Researcher: The target is a bacterial 4Fe-4S ferredoxin-type domain-containing protein: MGYHEWKSCIDACLQCAAVCNHCAASCTQEDDVNMMANCIALDMQCAAVCYTAAQLMSMGSDKAKAMCVICAELCEACGNECGKHDMKHCQECSQLCLACAQECRKMAA

The starting nanobody, numbered sequentially along its chain, is: DVQLQESGGGLVQAGGSLRLSCAASGSLDSFGVKGWWRQAPGKEREFVARITYDGDIKLADSVKGRFTISIDSAENTLALQMNRLKPEDTAVYYCFAARSRLYWGQGTQVTVSS

Here is the predicted structure of the unmutated complex.
């Protein structure tokens, strides 16, 4: 139970949070930042819930599975939005977010 | 760790076709996202195509209508069909798969002569 059992999902969440923060910061440097607004908003939400999910799983919280359900939904939304854009940072974020969503669904099931 | 191995690269004339394959040592179905990136000499690696665990496909704008991505779950291989190739498609093509991290193959060279 807890940290060792959920290590794969914890790692996915921490990596996803990091790439979402990178993607959000990179989006603010794009020429058409208004086009990136939805990406930025979802990146910030996804990063926040991913950090929280990783924390709860690491502590063996009985709320970890419920948080992973929310995390999966936000990671999927973020991954789908970022995946609309061909920029390297958007595709890196999209691919890790969508993979993280799958890990969170496995954990919550 | 998962091993990814590309094959099918080579030299082809402009307008021609190539099919790349990627074999994995573990089940490709265990990865949330699988796909292809490429890197031309002196350029950053760029996205080409990906397919998600639920079958959703995204292709880069530069390859739409020319490239097709697919998975053969029975053979546990990822494929990239490349049609109407152009000299600007010349690059090393990398297979990738994402789970708790990104896994990359070693790359296969595609050269399109004019």
């Amino acid at each position: 139970m807890g940290y060792h059992e959920w290590k794969s999902c914890i790692d996915a969440c921490l990596q996803c949070a990091a790439v979402c923060n990178h993607c959000a910061a990179s989006c603010t440097q794009e020429d058409d930042v208004n086009m990136m607004a939805n990406c930025i908003a979802l990146d910030m939400q996804c990063a926040a819930v991913c950090y929280t999910a990783a924390q709860l799983m690491s502590m063996g919280s009985d709320k970890a599975k419920a948080m992973c359900v929310i995390c999966a939904e936000l990671c999927e939304a973020c991954g789908n939005e970022c995946g609309k854009h061909d920029m390297k940072h958007c595709q890196e974020c999209s691919q890790l977010c969508l993979a993280c969503a799958q890990e969170c669904r496995k954990m919550a099931a | 760790d998962v091993q990814l191995q590309e094959s099918g690269g080579g030299l082809v004339q402009a307008g021609g076709s190539l099919r790349l394959s990627c074999a994995a040592s573990g089940s490709l179905d265990s990865f949330g996202v699988k796909g292809w990136w490429r890197q031309a000499p002196g350029k950053e690696r760029e996205f080409v195509a990906r397919i998600t665990y639920d079958g959703d496909i995204k292709l880069a704008d530069s390859v739409k209508g020319r490239f097709t991505i697919s998975i053969d779950s029975a053979e546990n291989t990822l494929a990239l069909q490349m049609n109407r190739l152009k000299p600007e498609d010349t690059a090393v093509y990398y297979c990738f798969a994402a789970r708790s991290r990104l896994y990359w193959g070693q790359g296969t060279q595609v050269t399109v002569s004019s």

All structures and binding effects here are computed, not measured.

The first candidate is R50H+A98H. The binder's Arg50 in CDR2 grazes the target's Gln95 and Leu98, and its Ala98 in CDR3 grazes Gln95 and Ala99. Does the pair reduce predicted affinity?

Modeller: Yes, greatly, so the starting design remains the parent, the best so far. The candidate cannot be placed reliably on the target. A histidine may crowd the space alanine occupies, but either replacement could be responsible.

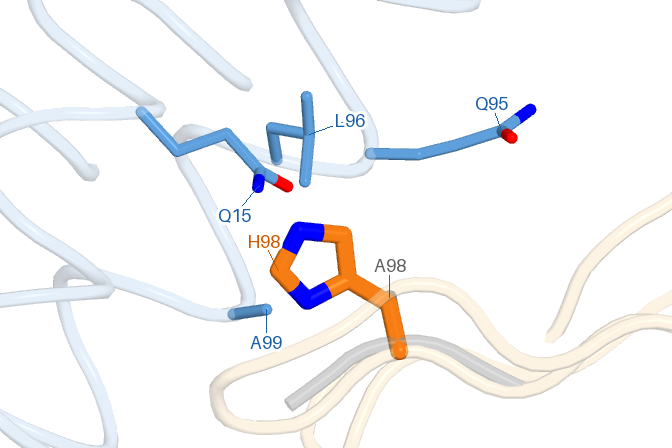
A98H overlaid on the parent's pose near Gln95, Leu96 and Ala99, with the old side chain gray, the new one orange and target residues blue. These views use one predicted model apiece and draw its polar contacts as dashes; only those that persist from model to model count as bonds in the text.

Researcher: The binder's Tyr53, in CDR2, rests against the target's Gln102 and hydrogen-bonds to Arg105. Is Y53S a predicted upgrade or downgrade?

Modeller: Neither, and the parent stays. Serine hydrogen-bonds to Gln102, which may offset the loss of the ring and the Arg105 bond.

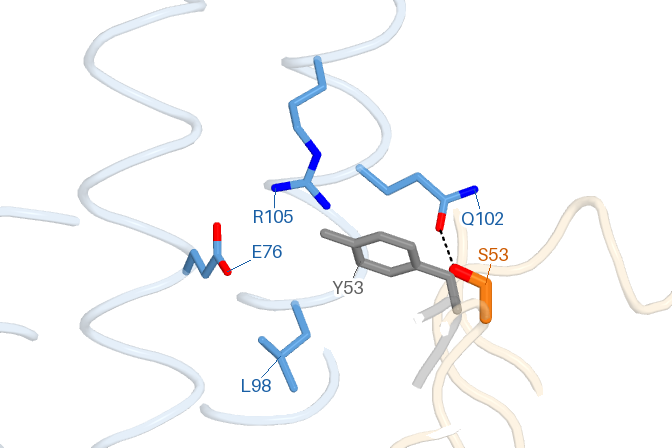
Y53S beside the target's Gln102 and Arg105.

Researcher: Does R50Y alone, changing the arginine that brushes the target's Gln95 and Leu98, enhance modelled binding?

Modeller: No, it is essentially unaltered, so Arg50 stays. Tyrosine lies against both residues and hydrogen-bonds to the target's Ser94, yet these added contacts bring no evident gain.

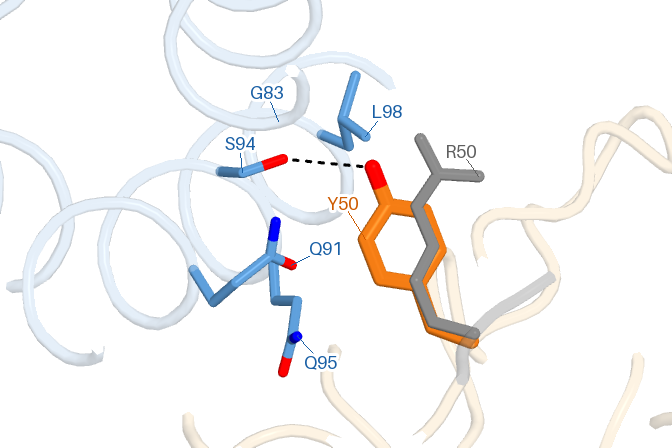
R50Y with the target's Ser94, Gln95 and Leu98.

Researcher: Ser100 in the binder's CDR3 sits against the target's Ser8 and Ala12. In which direction does S100L push predicted binding?

Modeller: Sharply downward, and it is dropped. Leucine touches Ser8 and Glu103 but leaves Ala12. A branched, oily side chain probably suits this largely polar patch poorly.

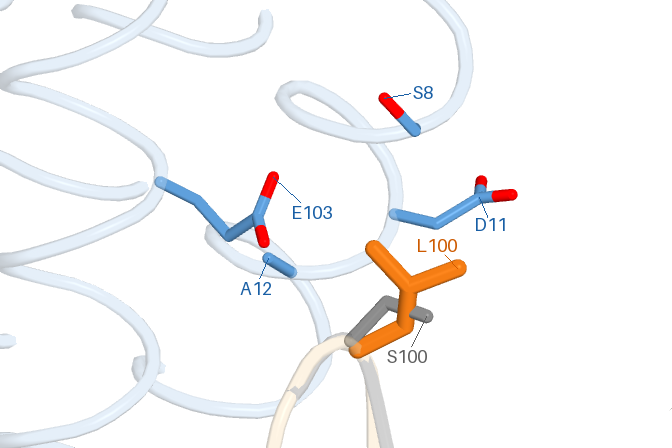
S100L among the target's Ser8, Asp11, Ala12 and Glu103.

Researcher: Y53F+S100G removes two binder hydroxyls, from the tyrosine by the target's Gln102 and Arg105 and the serine by Ser8 and Ala12. Does it reduce expected affinity?

Modeller: Yes, severely, so the parent stands. Phe53 has no lasting contact, and Gly100 only skims the target's Ala12, Gln15, Ala99 and Glu103. Phenylalanine cannot make tyrosine's hydrogen bond and glycine may loosen the loop, but their effects cannot be separated.

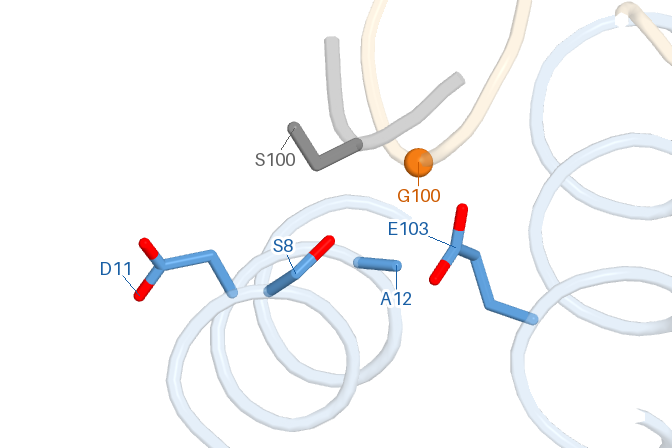
S100G near the target's Ser8, Ala12 and Glu103.

Researcher: The binder's Lys58, in CDR2, forms a salt bridge with Asp86 in a target loop. Is K58N an upgrade or a downgrade in the predictions?

Modeller: A sideways move, and it is not kept. Asparagine merely brushes the target's Gly83, and the binder's Leu102 loses contact with Leu96. New hydrogen bonds may compensate, from Arg50 to the target's Gln91 and Ser94 and from Tyr53 to Glu76.

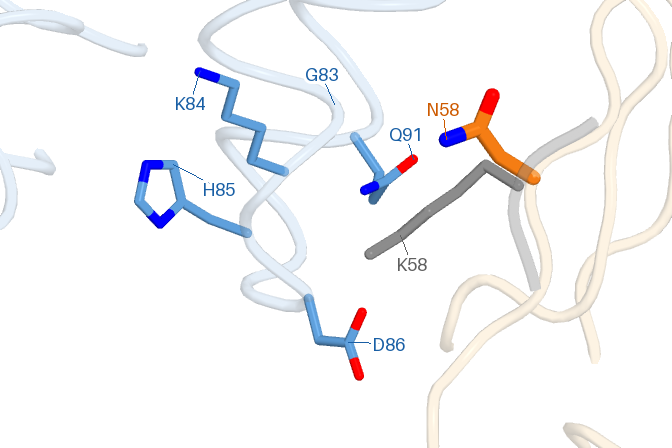
K58N beside the target's Gly83 and Asp86.

Researcher: Next is S30D+Y53H. Ser30 in CDR1 makes a backbone hydrogen bond to the target's Lys106, while Tyr53 meets Gln102 and Arg105. Does the pair enhance predicted binding?

Modeller: Yes, and this becomes the parent. Asp30 keeps the backbone bond, and His53 both rests against Gln102 and hydrogen-bonds to it. A negative charge near Lys106 could help, although no salt bridge appears, and this candidate alone cannot apportion the credit.

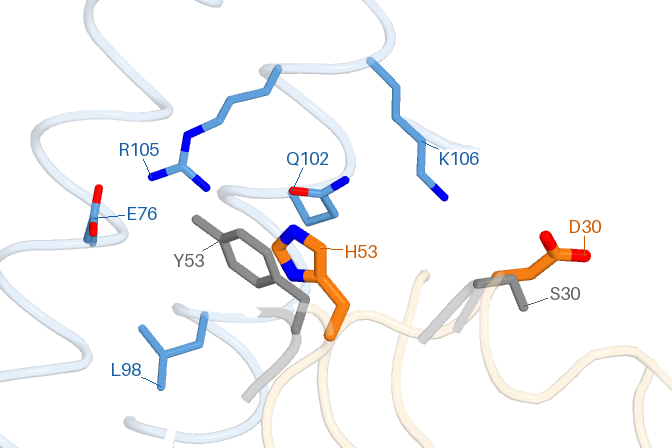
S30D+Y53H with the target's Gln102, Arg105 and Lys106.

Researcher: Val33 in CDR1 lies against the target's Gln95, Leu98 and Ala99, and Arg50 lightly touches the first two. Which way does V33D+R50S push computed binding?

Modeller: Downward, so both are discarded. Asp33 keeps Gln95 and Leu98 but loses Ala99, and Ser50 holds no contact. The binder's Lys58 trades the target's Gly83 and Asp86 for Gln91. Its Asp29 gains a backbone bond to Gln102, but its Asp54 nears the like-charged Glu76. Placing a carboxylate against leucine is plausibly costly, though the serine may contribute.

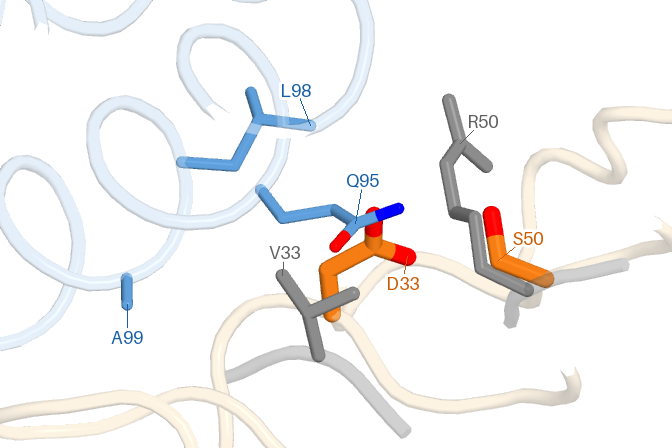
V33D+R50S facing the target's Gln95, Leu98 and Ala99.

Researcher: In CDR3, Arg99 skims the target's Ser8, Ala12, Ala99, Cys100 and Glu103, and Ser100 now sits against Asp11 and Ala12. Does R99Y+S100D reduce predicted affinity?

Modeller: Yes, and the parent is unchanged. Tyr99 leans on Glu103, while Asp100 keeps serine's contacts but puts its charge beside Asp11. Removing a positive charge and adding a negative one probably both work against this acidic patch.

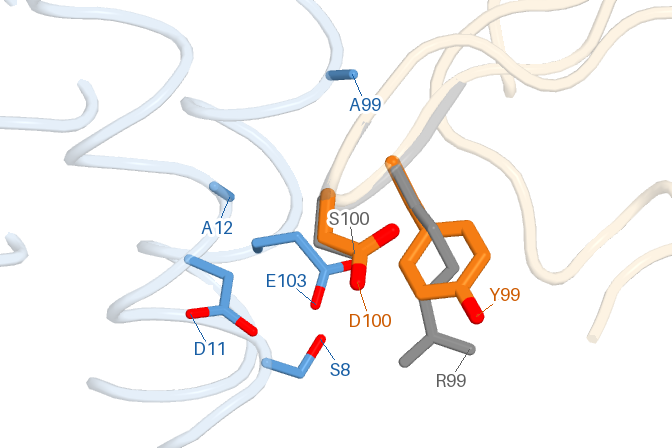
R99Y+S100D near the target's Asp11, Ala12 and Glu103.

Researcher: Phe31 in CDR1 has no persistent contact with the target. For modelled binding, is F31Y an upgrade or a downgrade?

Modeller: An upgrade, and it is carried forward. Tyrosine makes no persistent contact either, so the contacts do not explain the gain.

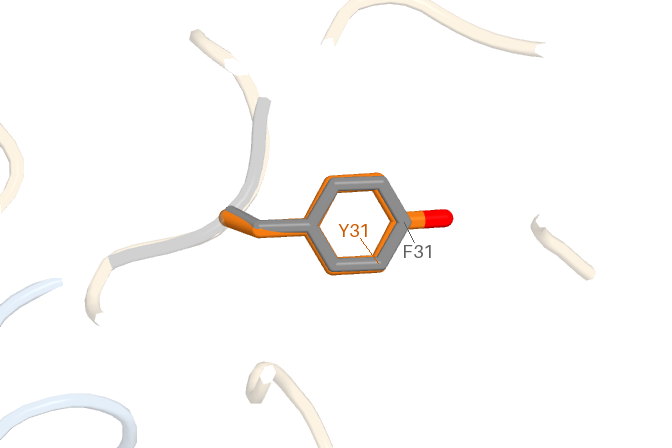
F31Y, with no target residue close enough to be drawn.

Researcher: The binder's Leu102, in CDR3, touches the target's Leu96. Does L102F enhance expected binding?

Modeller: Yes, giving a new parent. Phenylalanine spans Glu92, Gln95 and Leu96, so its broad ring probably covers this helix face more fully. The binder's framework Glu44 also comes to rest against the target's Lys88, and Arg50 settles against Gln95.

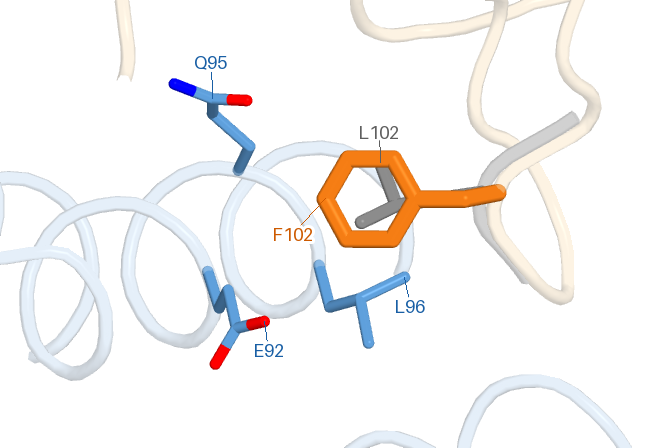
L102F against the target's Glu92, Gln95 and Leu96.

Researcher: F102Y adds a hydroxyl to that ring over the target's Glu92, Gln95 and Leu96. In which direction does it push predicted binding?

Modeller: Essentially nowhere, so Phe102 stays. Tyrosine keeps Gln95 and Leu96 and hydrogen-bonds to Gln95, but loses Glu92, and the binder's Glu44 no longer rests against Lys88. The gain and losses may cancel.

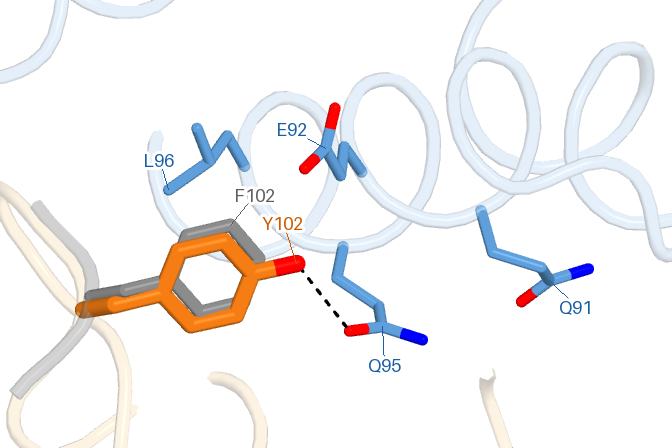
F102Y beside the target's Glu92, Gln95 and Leu96.

Researcher: The binder's Ala98 grazes the target's Gln95, Leu96 and Ala99. Its Arg99 now hydrogen-bonds to Ser8 and forms a salt bridge with Glu103, though it lies near the positive Lys106. Does A98L+R99T reduce computed affinity?

Modeller: Yes, and neither is kept. Leucine makes fuller contact with all three of alanine's neighbors, but threonine only brushes Ala12, Ala99, Cys100 and Glu103. Losing arginine's polar bonds is a likely cost, though leucine's bulk could also matter.

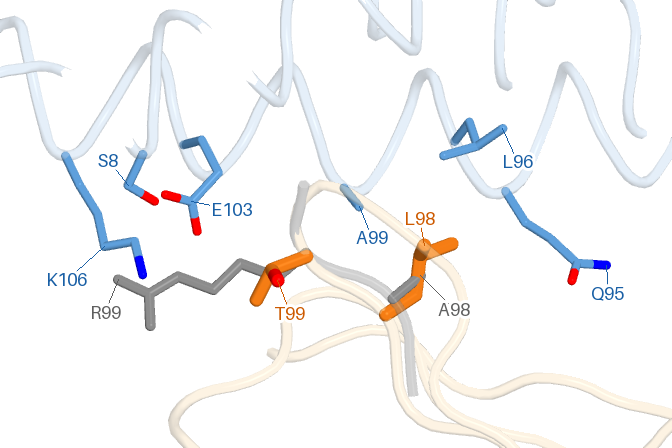
A98L+R99T with the target's Ser8, Leu96, Ala99 and Glu103.

Researcher: His53 touches and hydrogen-bonds to the target's Gln102. Is the reversion H53Y a predicted upgrade or downgrade?

Modeller: Neither, and histidine remains. Tyrosine again rests against Gln102 and bonds to Arg105. The two seem interchangeable, which suggests that S30D supplied the earlier pair's gain, although the parent has changed since.

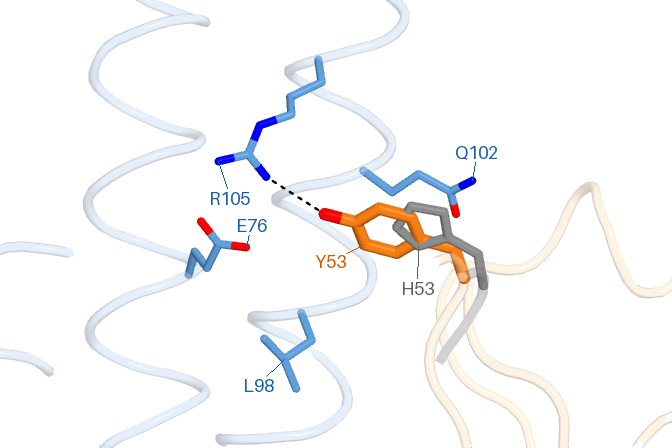
H53Y near the target's Gln102 and Arg105.

Researcher: A98Y+S100L replaces the alanine grazing the target's Gln95, Leu96 and Ala99 and the serine against Asp11 and Ala12. Does it enhance modelled binding?

Modeller: No, it reduces it greatly, and the parent holds. No dependable bound arrangement emerges. S100L was already very unfavorable alone, so tyrosine's share is unclear.

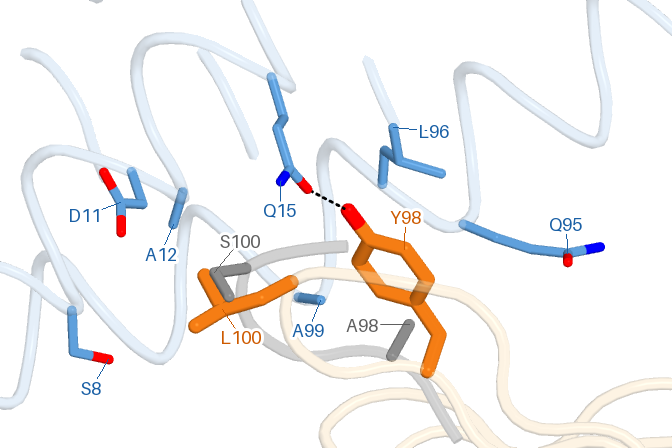
A98Y+S100L with the target's Asp11, Ala12, Gln95 and Leu96.

Researcher: Which way does S100Q, at that same serine by the target's Asp11 and Ala12, push predicted binding?

Modeller: It stays about level, so serine is retained. Glutamine keeps both contacts, although the binder's Arg99 loses its bond to Ser8. Since a longer side chain is tolerated, leucine's problem is probably its greasiness or shape rather than size alone.

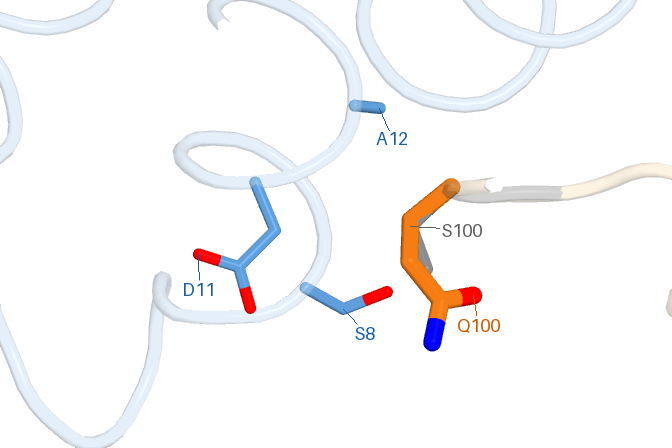
S100Q beside the target's Ser8, Asp11 and Ala12.

Researcher: Which design comes out best overall?

Modeller: The one carrying S30D+F31Y+Y53H+L102F, with a confidently modelled interface and far better predicted binding than the start: DVQLQESGGGLVQAGGSLRLSCAASGSLDDYGVKGWWRQAPGKEREFVARITHDGDIKLADSVKGRFTISIDSAENTLALQMNRLKPEDTAVYYCFAARSRFYWGQGTQVTVSS

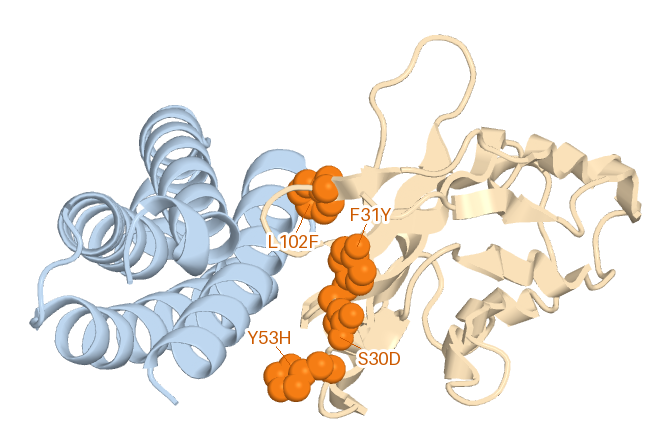
The final complex, with the target pale blue, the binder pale orange and side chains that differ from the start as orange spheres.

Researcher: What does this target want from a binder?

Modeller: The predictions favor covering the helix around the target's Gln95 with hydrophobic and aromatic side chains: the binder's Val33, Trp37, Phe47, Phe96 and Phe102. Trp37 also hydrogen-bonds to Gln95. Of these, only position 102 is tested alone, and there a ring does better than leucine.

Around that center, the binder's Arg99 pairs with the target's Glu103, Glu44 with Lys88, and Lys58 with Asp86, though that last bridge appears dispensable. The predictions also favor aspartate at binder position 30, near Lys106, and tyrosine at 31 for reasons unknown. Position 53 accepts histidine, tyrosine or serine, all capable of hydrogen bonding, and position 100 suits a neutral polar residue.

The clearest thing to avoid is leucine at 100. Enlarging Ala98, replacing Arg99, placing aspartate at 33 or 100, and combining Phe53 with Gly100 also look unfavorable, though that evidence comes only from paired replacements.